# Fitting an antibody to a tail assembly chaperone

This site on a tail assembly chaperone posed a problem of mixed chemistry. Its helices and loops offered hydrophobic side chains and flat, glycine-containing patches among acidic and basic residues. An antibody Fv had to cover the nonpolar surface without stripping water from charges it could not pair.

All effects on binding described here, and the structures behind them, were computed by a structure prediction model, not measured in a laboratory.

Target sequence: MASFNVNAARAQRLEALGRGWSFELDGDTFELPTELSRTTAKALRRLDDDDVDGLLKLLLGAEQFARFEKHDVTMQDIGAILNAYGKETGLGLGEG

Starting antibody: VH: QVQLVQSGAEVKKPGASVKVSCKASGYTGFLYRINWVRQAPGQGLEWMGDIFFFVSITQYDKKFQGRVTMTRDTSISTAYMELSRLRSDDTAVYYCAREGFLLGLIDNILVWGQGTTVTVSS VL: DIQMTQSPSFLSASVGDRVTITCRASQGISKSLAWYQQKPEKAPKRLIRAASNLDSGVPSRFSGSGSGTEFTLTISSLQPEDFATYYCQQYLGGTITFGQGTKLEIK

Folding the sequences together gives this model.
């Protein structure tokens, strides 16, 4: 049986999905990951299920989260971002 | 342990509406989607749509667009599916299912409700 | 819309048999495919996500493979509790389509 090539599979996935998923807010641009490191995935599992800020900080990283917080962001805005992100990237599904 | 408990069986006449509820017990948050899937007798599974529980964002399969409304009440951890202008071929078991949204923690817990039988008879 | 076609629609097999069920997508879905088991009068139960990842608590006799448009669910040695209906499901881009199902019956 021929071995599975991880690097080839990674290249195919990045070609199909890109390296990041971007959104715009008030003229500012942010990027969320299209794949997650094992370290980030473990950190996400330790979040409380309703810790929206913790989730955003882990996905955006500290620098982007600090920029994000400067905007007058509603919970509806956050919801729209997370819904679109989940649907467009299939991230919970792409770890495989 | 999250469980989804659905409302009881319904018998309806053609032209009526039905509203099925789906309550989460063992609640652990709101960052997830509730999918609605139906199954007519002897038939396969048919996806109807979903609702993002956090901010009530919905997506409907085009077969049901205009007849289905999905809502939720976060205060009682309950999602609803209402189907209007019922026809006899809407007779089915209607399921809610919680889709894991967040990678790892939520995505590894896929839970189905027990199903709600809706019978539409003339 | 992405259509999912399963084959066979019916399968008769004995305890201990190796069983293969296939699923074809009408267009590429990468690995965005899940497999479900449903017993009579019960809700479906997910077995596999992302084409090949077994859910927690699913016996190792179940395996999945494939990418793109062709996918396979394999049960290496049937047990009495495996007689059920099996569905594939695509979830690319947040939309969902199920295959028509494969009923696995005792021979």
């Amino acid at each position: 049986m021929a071995s599975f090539n991880v690097n080839a599979a990674r290249a195919q996935r990045l070609e199909a999905l890109g390296r990041g998923w971007s959104f715009e807010l008030d003229g500012d641009t942010f990027e969320l990951p299209t794949e997650l490191s094992r370290t980030t995935a473990k950190a996400l599992r330790r979040l409380d299920d309703d810790d929206v800020d913790g989730l955003l900080k882990l996905l955006l990283g500290a620098e982007q989260f600090a920029r994000f917080e400067k905007h007058d962001v509603t919970m509806q805005d956050i919801g729209a971002i997370l819904n679109a992100y989940g649907k467009e990237t299939g991230l919970g599904l792409g770890e495989g | 342990q999250v469980q989804l408990v659905q409302s009881g069986a319904e018998v309806k006449k053609p032209g009526a509406s039905v509203k099925v509820s789906c309550k989460a017990s063992g609640y652990t948050g709101f960052l997830y989607r509730i999918n609605w899937v139906r199954q007519a007798p002897g038939q396969g599974l048919e996806w109807m749509g979903d609702i993002f529980f956090f901010v009530s964002i919905t997506q409907y399969d085009k077969k049901f667009q205009g007849r289905v409304t999905m809502t939720r009440d976060t205060s009682i951890s309950t999602a609803y599916m209402e189907l209007s202008r019922l026809r006899s071929d809407d007779t089915a078991v209607y399921y809610c299912a919680r889709e894991g949204f967040l990678l790892g923690l939520i995505d590894n817990i896929l839970v189905w409700g027990q199903g709600t039988t809706v019978t539409v008879s003339s | 819309d992405i259509q999912m076609t399963q084959s066979p629609s019916f399968l008769s097999a004995s305890v201990g048999d190796r069983v293969t069920i296939t699923c074809r997508a009408s267009q590429g879905i990468s690995k965005s495919l899940a497999w479900y088991q449903q017993k009579p009068e019960k809700a479906p139960k997910r077995l596999i996500r992302a084409a090949s990842n077994l859910d927690s608590g699913v016996p190792s006799r179940f395996s999945g493979s494939g990418s793109g448009t062709e996918f396979t669910l394999t049960i290496s040695s049937l047990q009495p509790e495996d007689f059920a209906t099996y569905y594939c499901q695509q979830y690319l881009g947040g939309t969902i389509t199920f295959g028509q199902g494969t009923k696995l019956e005792i021979k």

Numbering is sequential along each chain. Antibody residues carry VH or VL, and all others belong to the target. Each design was built on and compared with the reference, the best design up to that point.

## 1. VH V55W, L103M, L105Y; VL N53T

These substitutions were predicted to weaken binding greatly. VH V55 had rested against target G79, while the other three positions made little or no contact. Tryptophan may have been too bulky so near the helix, but the variant could not be placed reliably enough to tell.

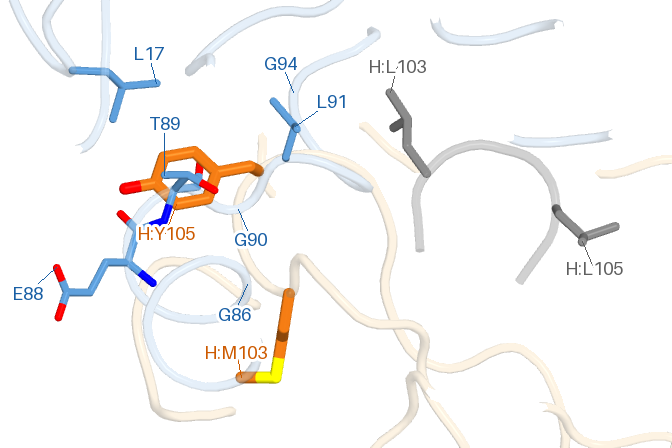
VH L105Y and L103M overlaid on the earlier pose near target G86, T89 and L91, with old side chains gray, new ones orange and target residues blue. Only one of the repeated predictions is pictured each time, with dashes for its possible hydrogen bonds; the discussion ignores those that don't recur across predictions.

## 2. VH F101R; VL R49K, N53D

The modelled interface improved, and this became the reference. VH F101 had lacked a steady partner, whereas arginine formed a salt bridge with target D49, a plausible source of the gain. VL K49 now grazed target L91, VL D53 gave up a faint contact with G96, and VH L102 gained packing against L47.

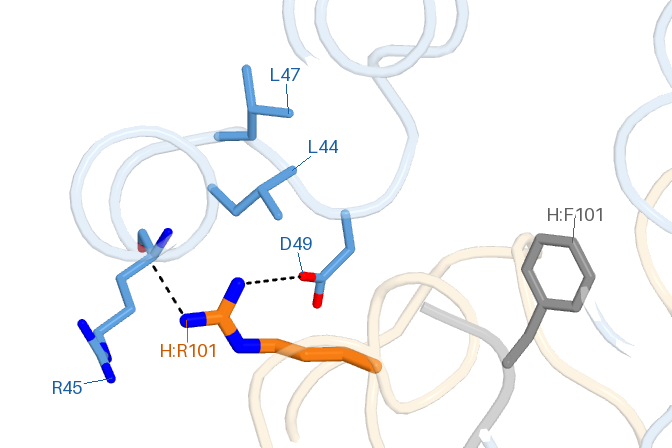
VH F101R near target R45, L47 and D49, with the old binder overlaid on the new pose.

## 3. VH F30N, F52Y, G104L, L110V

This set was expected to hurt badly. VH F30 had covered target D50 and V52, and VH F52 had lain across G79, L82 and N83. An added hydroxyl at VH 52, or new bulk at VH 104 beside L91, might have crowded the interface, although no dependable pose emerged.

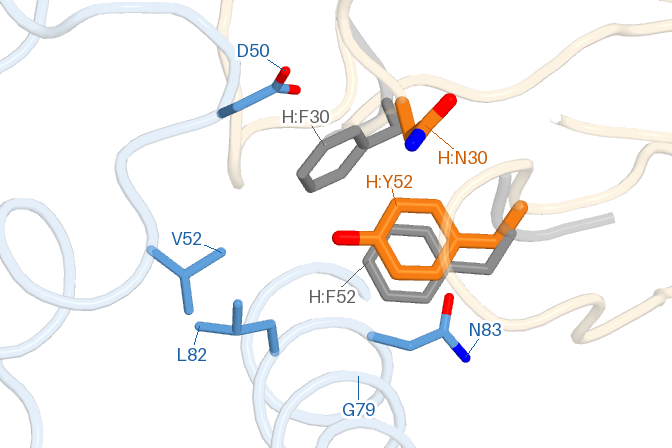
VH F52Y and F30N with target D50, V52, G79, L82 and N83.

## 4. VH F30T, L110D; VL G93R, I96W

Binding was predicted to strengthen, and all four substitutions were carried forward. Their own contacts did not explain why. VH T30 lost the ring's packing on target D50 and V52, VL 93 still only brushed K87, and the other two had no steady partner. Elsewhere, VH D107 gained a salt bridge with target R45, suggesting an indirect benefit.

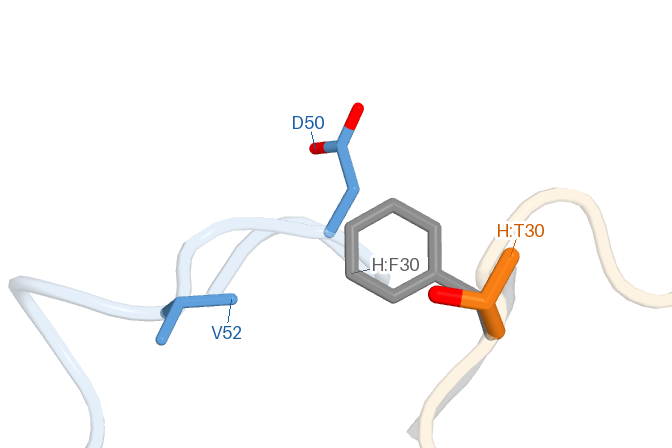
VH F30T beside target D50 and V52.

## 5. VH R101F, I109R; VL K49Y

Predicted binding hardly changed, so the reference stood. In a shifted pose, VH 101 traded its salt bridge with target D49 for packing on L82 and G86, and VH T30 gained hydrogen bonds to D50. Meanwhile VL 49 lost L93 and VH Y27 lost D49. Gains and losses apparently cancelled.

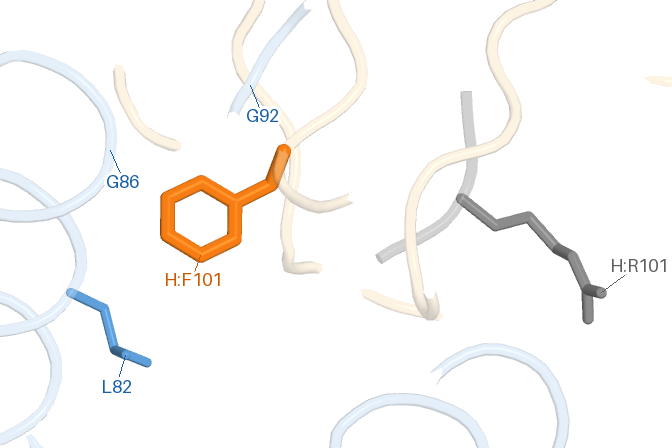
VH R101F near target L82, G86 and G92, with the old binder overlaid on the new pose.

## 6. VH Y27N, R33Y, F52A, Q59Y

The modelled interface deteriorated severely, leaving no trustworthy pose. Three of the replaced residues had made hydrogen bonds: VH Y27 to the target's D49 backbone, VH R33 to N83 and VH Q59 to K87. Alanine also removed the VH F52 ring from the helix. Any of these changes could have mattered.

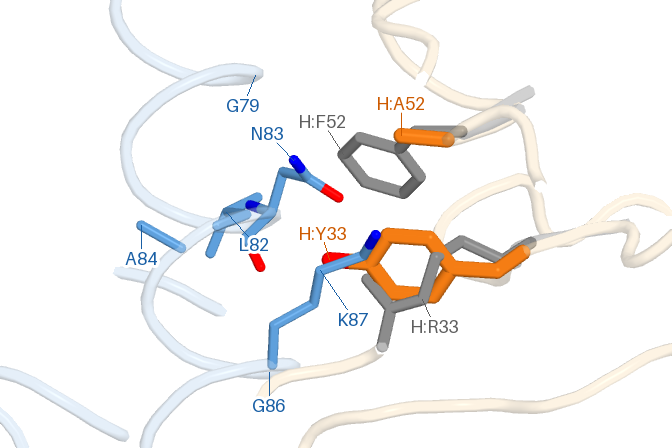
VH R33Y and F52A overlaid on the earlier pose near target G79, L82, N83 and K87.

## 7. VH Y27V, R33L, V55P

A large loss of binding was predicted. Valine and leucine side chains could not reproduce the hydrogen bonds to target D49 and N83. Proline may also have distorted the loop where VH V55 met Q76 and G79, though the variant's placement was too uncertain to confirm this.

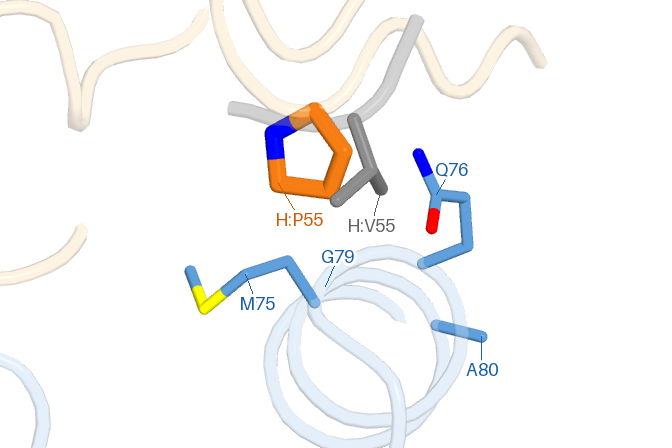
VH V55P with target M75, Q76, G79 and A80.

## 8. VH L31G, I57T; VL Y91N

Together these were expected to hurt greatly, and no convincing complex resulted. VH I57 had packed against target A80 and N83, VL Y91 against L93, and VH L31 had skimmed V52 and its neighbours. Each replacement was smaller and less hydrophobic, so lost nonpolar coverage was a plausible cause.

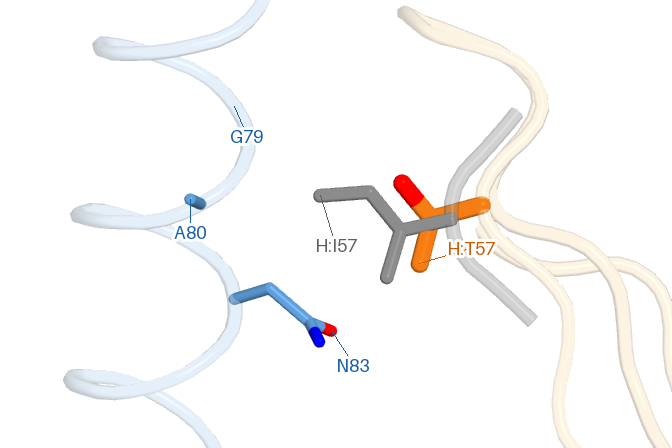
VH I57T beside target G79, A80 and N83.

## 9. VH G29S, F52M; VL K49Y

This design was predicted to weaken binding sharply. VH M52 kept target G79 and N83 but lost L82, perhaps because a flexible chain covered the helix less well than a flat ring. VH S29 packed against D49, and VL Y49 retained L93. Elsewhere, the VH Y27 hydrogen bond to D49 and the VH D107 salt bridge to R45 disappeared.

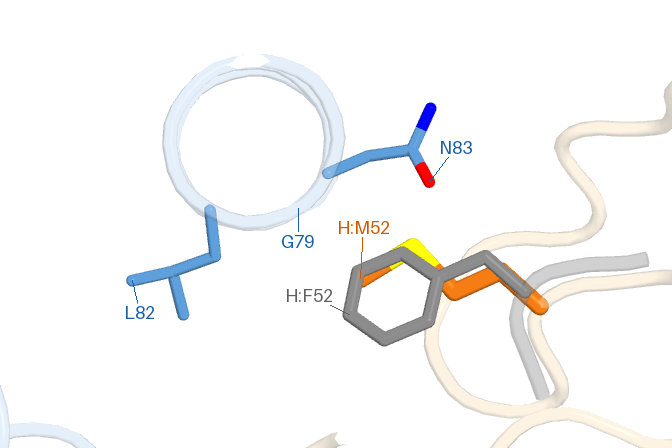
VH F52M against target G79, L82 and N83.

## 10. VH R101F, D110L; VL G94F

The combination was expected to help and became the reference, restoring two starting VH residues. VL G94 had only grazed target K87, whereas phenylalanine covered G86, K87 and L93. The pose shifted: VH F101 met L82, and VH T30 and VH L31 formed hydrogen bonds to target D50, while salt bridges to D49 and K87 were lost. Since VH R101F had also appeared in the neutral design 5, the new VL ring was a likely contributor, though it was never tested alone.

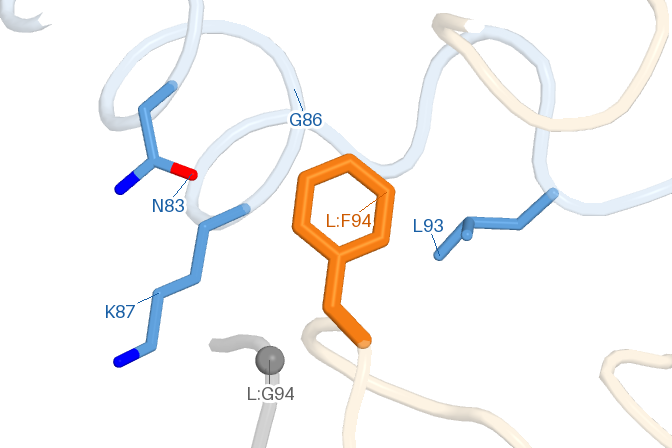
VL G94F with target N83, G86, K87 and L93.

## 11. VH Y27N, F52Y, L102N, L103I

Here the modelled interface deteriorated greatly. VH N27 lost target D49, VH N102 had no steady partner, and VH I103 only brushed G92 and L93, where leucine had packed. VH Y52 kept G79 and N83. Several hydrogen bonds from the first VH loop to D49 and D50 also vanished, so the damage may have been spread across loops.

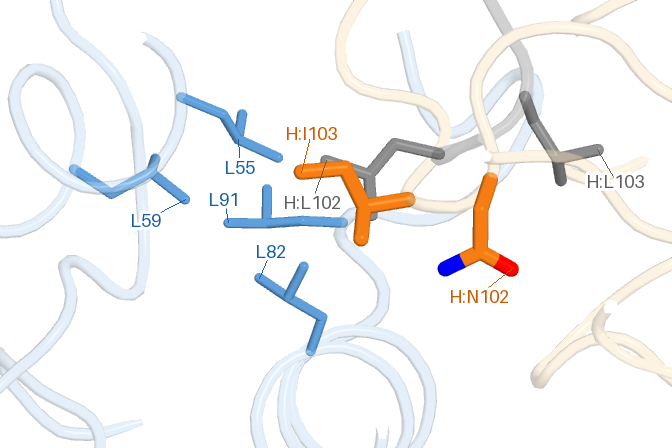
VH L103I and L102N near target L55, L59, L82 and L91, with the old binder overlaid on the new pose.

## 12. VH L103N, I106W; VL Y91V

Expected binding stayed level, and the substitutions were not kept. VH N103 preserved packing on target G92 and L93 and added a hydrogen bond to the L91 backbone. VH 106 switched from L55 to L47. The smaller VL V91 scarcely reached L93, but VL S32 now packed there, possibly compensating.

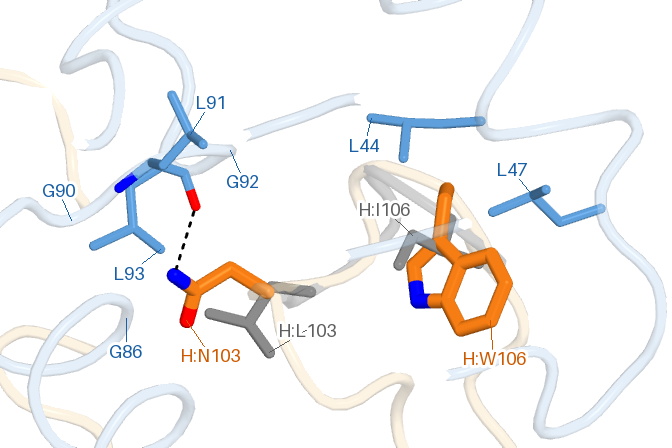
VH L103N and I106W with target L47, L91, G92 and L93.

## 13. VH F54W, L102D, G104R

Predicted binding fell steeply, with no reliable pose. VH F54 had fitted against target V52, M75 and G79, where tryptophan may have been too large. The other substitutions put charges at positions that had lightly touched the uncharged surface around G92.

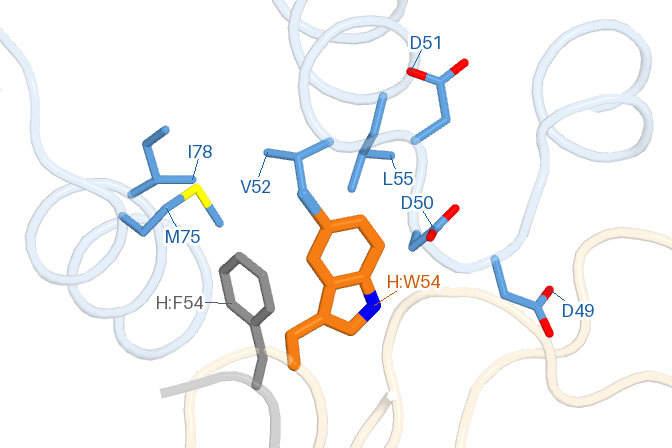
VH F54W among target V52, L55, M75 and I78.

## 14. VH L103P; VL Y91D, F94Y

The modelled interface was about as good as before, and the reference remained. VL Y94 kept the ring's contacts with target G86, K87 and L93, suggesting that either aromatic residue fitted. VH P103 lost G92 and VL D91 kept only a faint touch on L93. New packing by VH L105 on G92 and VH I106 on L44 may have offset this.

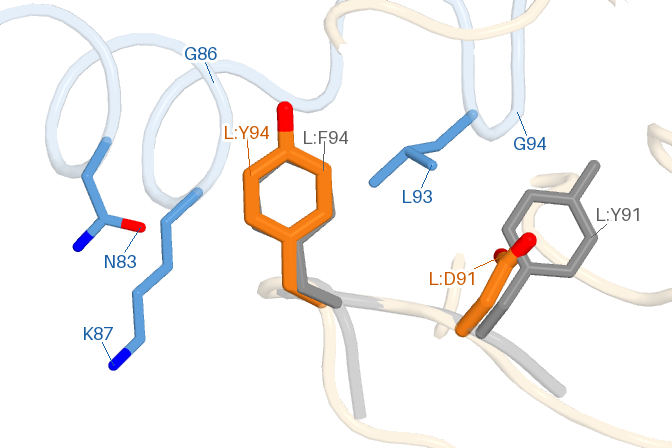
VL F94Y and Y91D with target G86, K87, L93 and G94.

## 15. VH T28N, L31N; VL Y91I

These substitutions were predicted to weaken binding. VH N31 lost leucine's packing on target V52 and its backbone hydrogen bond to D50, and the bonds from VH T30 to D50 went too. The leucine may have helped seat this loop. VH N28 still bonded to D49, now through its backbone, while VL I91 kept L93 but lost G94.

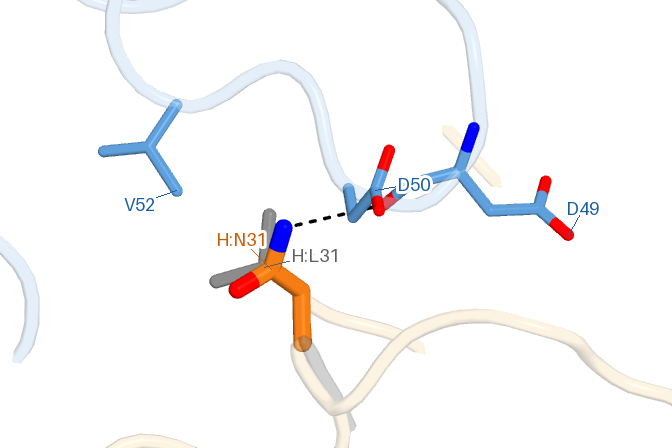
VH L31N beside target D49, D50 and V52.

## 16. VH G29S, I57L, L102D, L103Q

This set was expected to hurt severely. VH I57 had fitted against target A80 and N83, and VH L103 against G92 and L93. Different branching at VH 57, or a charge at VH 102 near L91, could have been responsible, but without a credible pose the cause remained open.

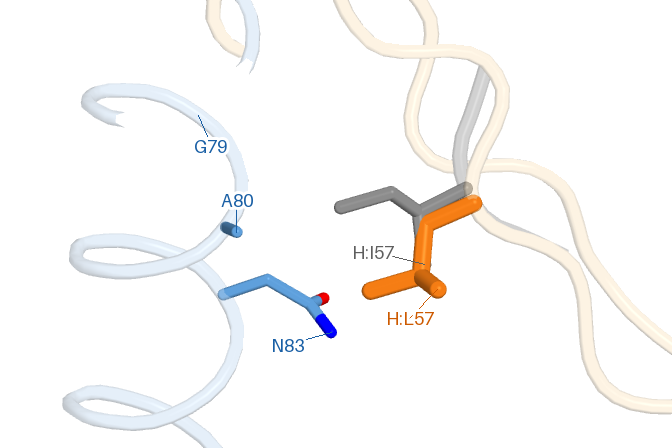
VH I57L overlaid on the earlier pose near target G79, A80 and N83.

## What the target wants from a binder

Design 10 was the best overall, predicted to bind far better than the start, with moderate confidence in its interface. It carried VH F30T and VL R49K, N53D, G93R, G94F and I96W.

Final antibody: VH: QVQLVQSGAEVKKPGASVKVSCKASGYTGTLYRINWVRQAPGQGLEWMGDIFFFVSITQYDKKFQGRVTMTRDTSISTAYMELSRLRSDDTAVYYCAREGFLLGLIDNILVWGQGTTVTVSS VL: DIQMTQSPSFLSASVGDRVTITCRASQGISKSLAWYQQKPEKAPKRLIKAASDLDSGVPSRFSGSGSGTEFTLTISSLQPEDFATYYCQQYLRFTWTFGQGTKLEIK

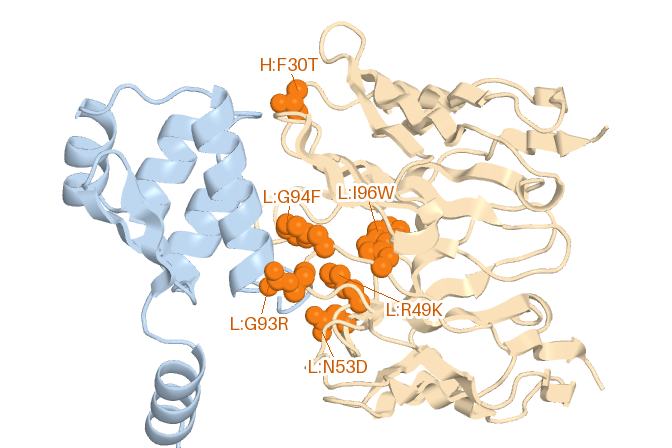
The final complex, with the target pale blue, the binder pale orange and side chains that differ from the start as orange spheres.

Because substitutions always came in groups, preferences at single positions remained inferences. Along the target helix from M75 to N83, the predictions favored phenylalanine at VH 52 and 54 and compact, branched hydrophobic residues at VH 55 and 57. VH R33 and VH Q59 supplied hydrogen bonds to N83 and K87. At the acidic D49–D50 loop, they favored hydrogen-bonding threonines at VH 28 and 30, flanked by packing from VH Y27 and VH L31. Around G86, K87 and L93, they favored an aromatic ring at VL 94.

VH 101, 103 and 106 and VL 91 accepted quite different side chains in some combinations. The changes to avoid were those seen only in designs with weaker predicted binding: reshaping the helix-facing VH 52, 54, 55 or 57, replacing VH Y27 or VH R33, removing the hydrophobic side chain at VH 31, and making VH 102 polar or charged.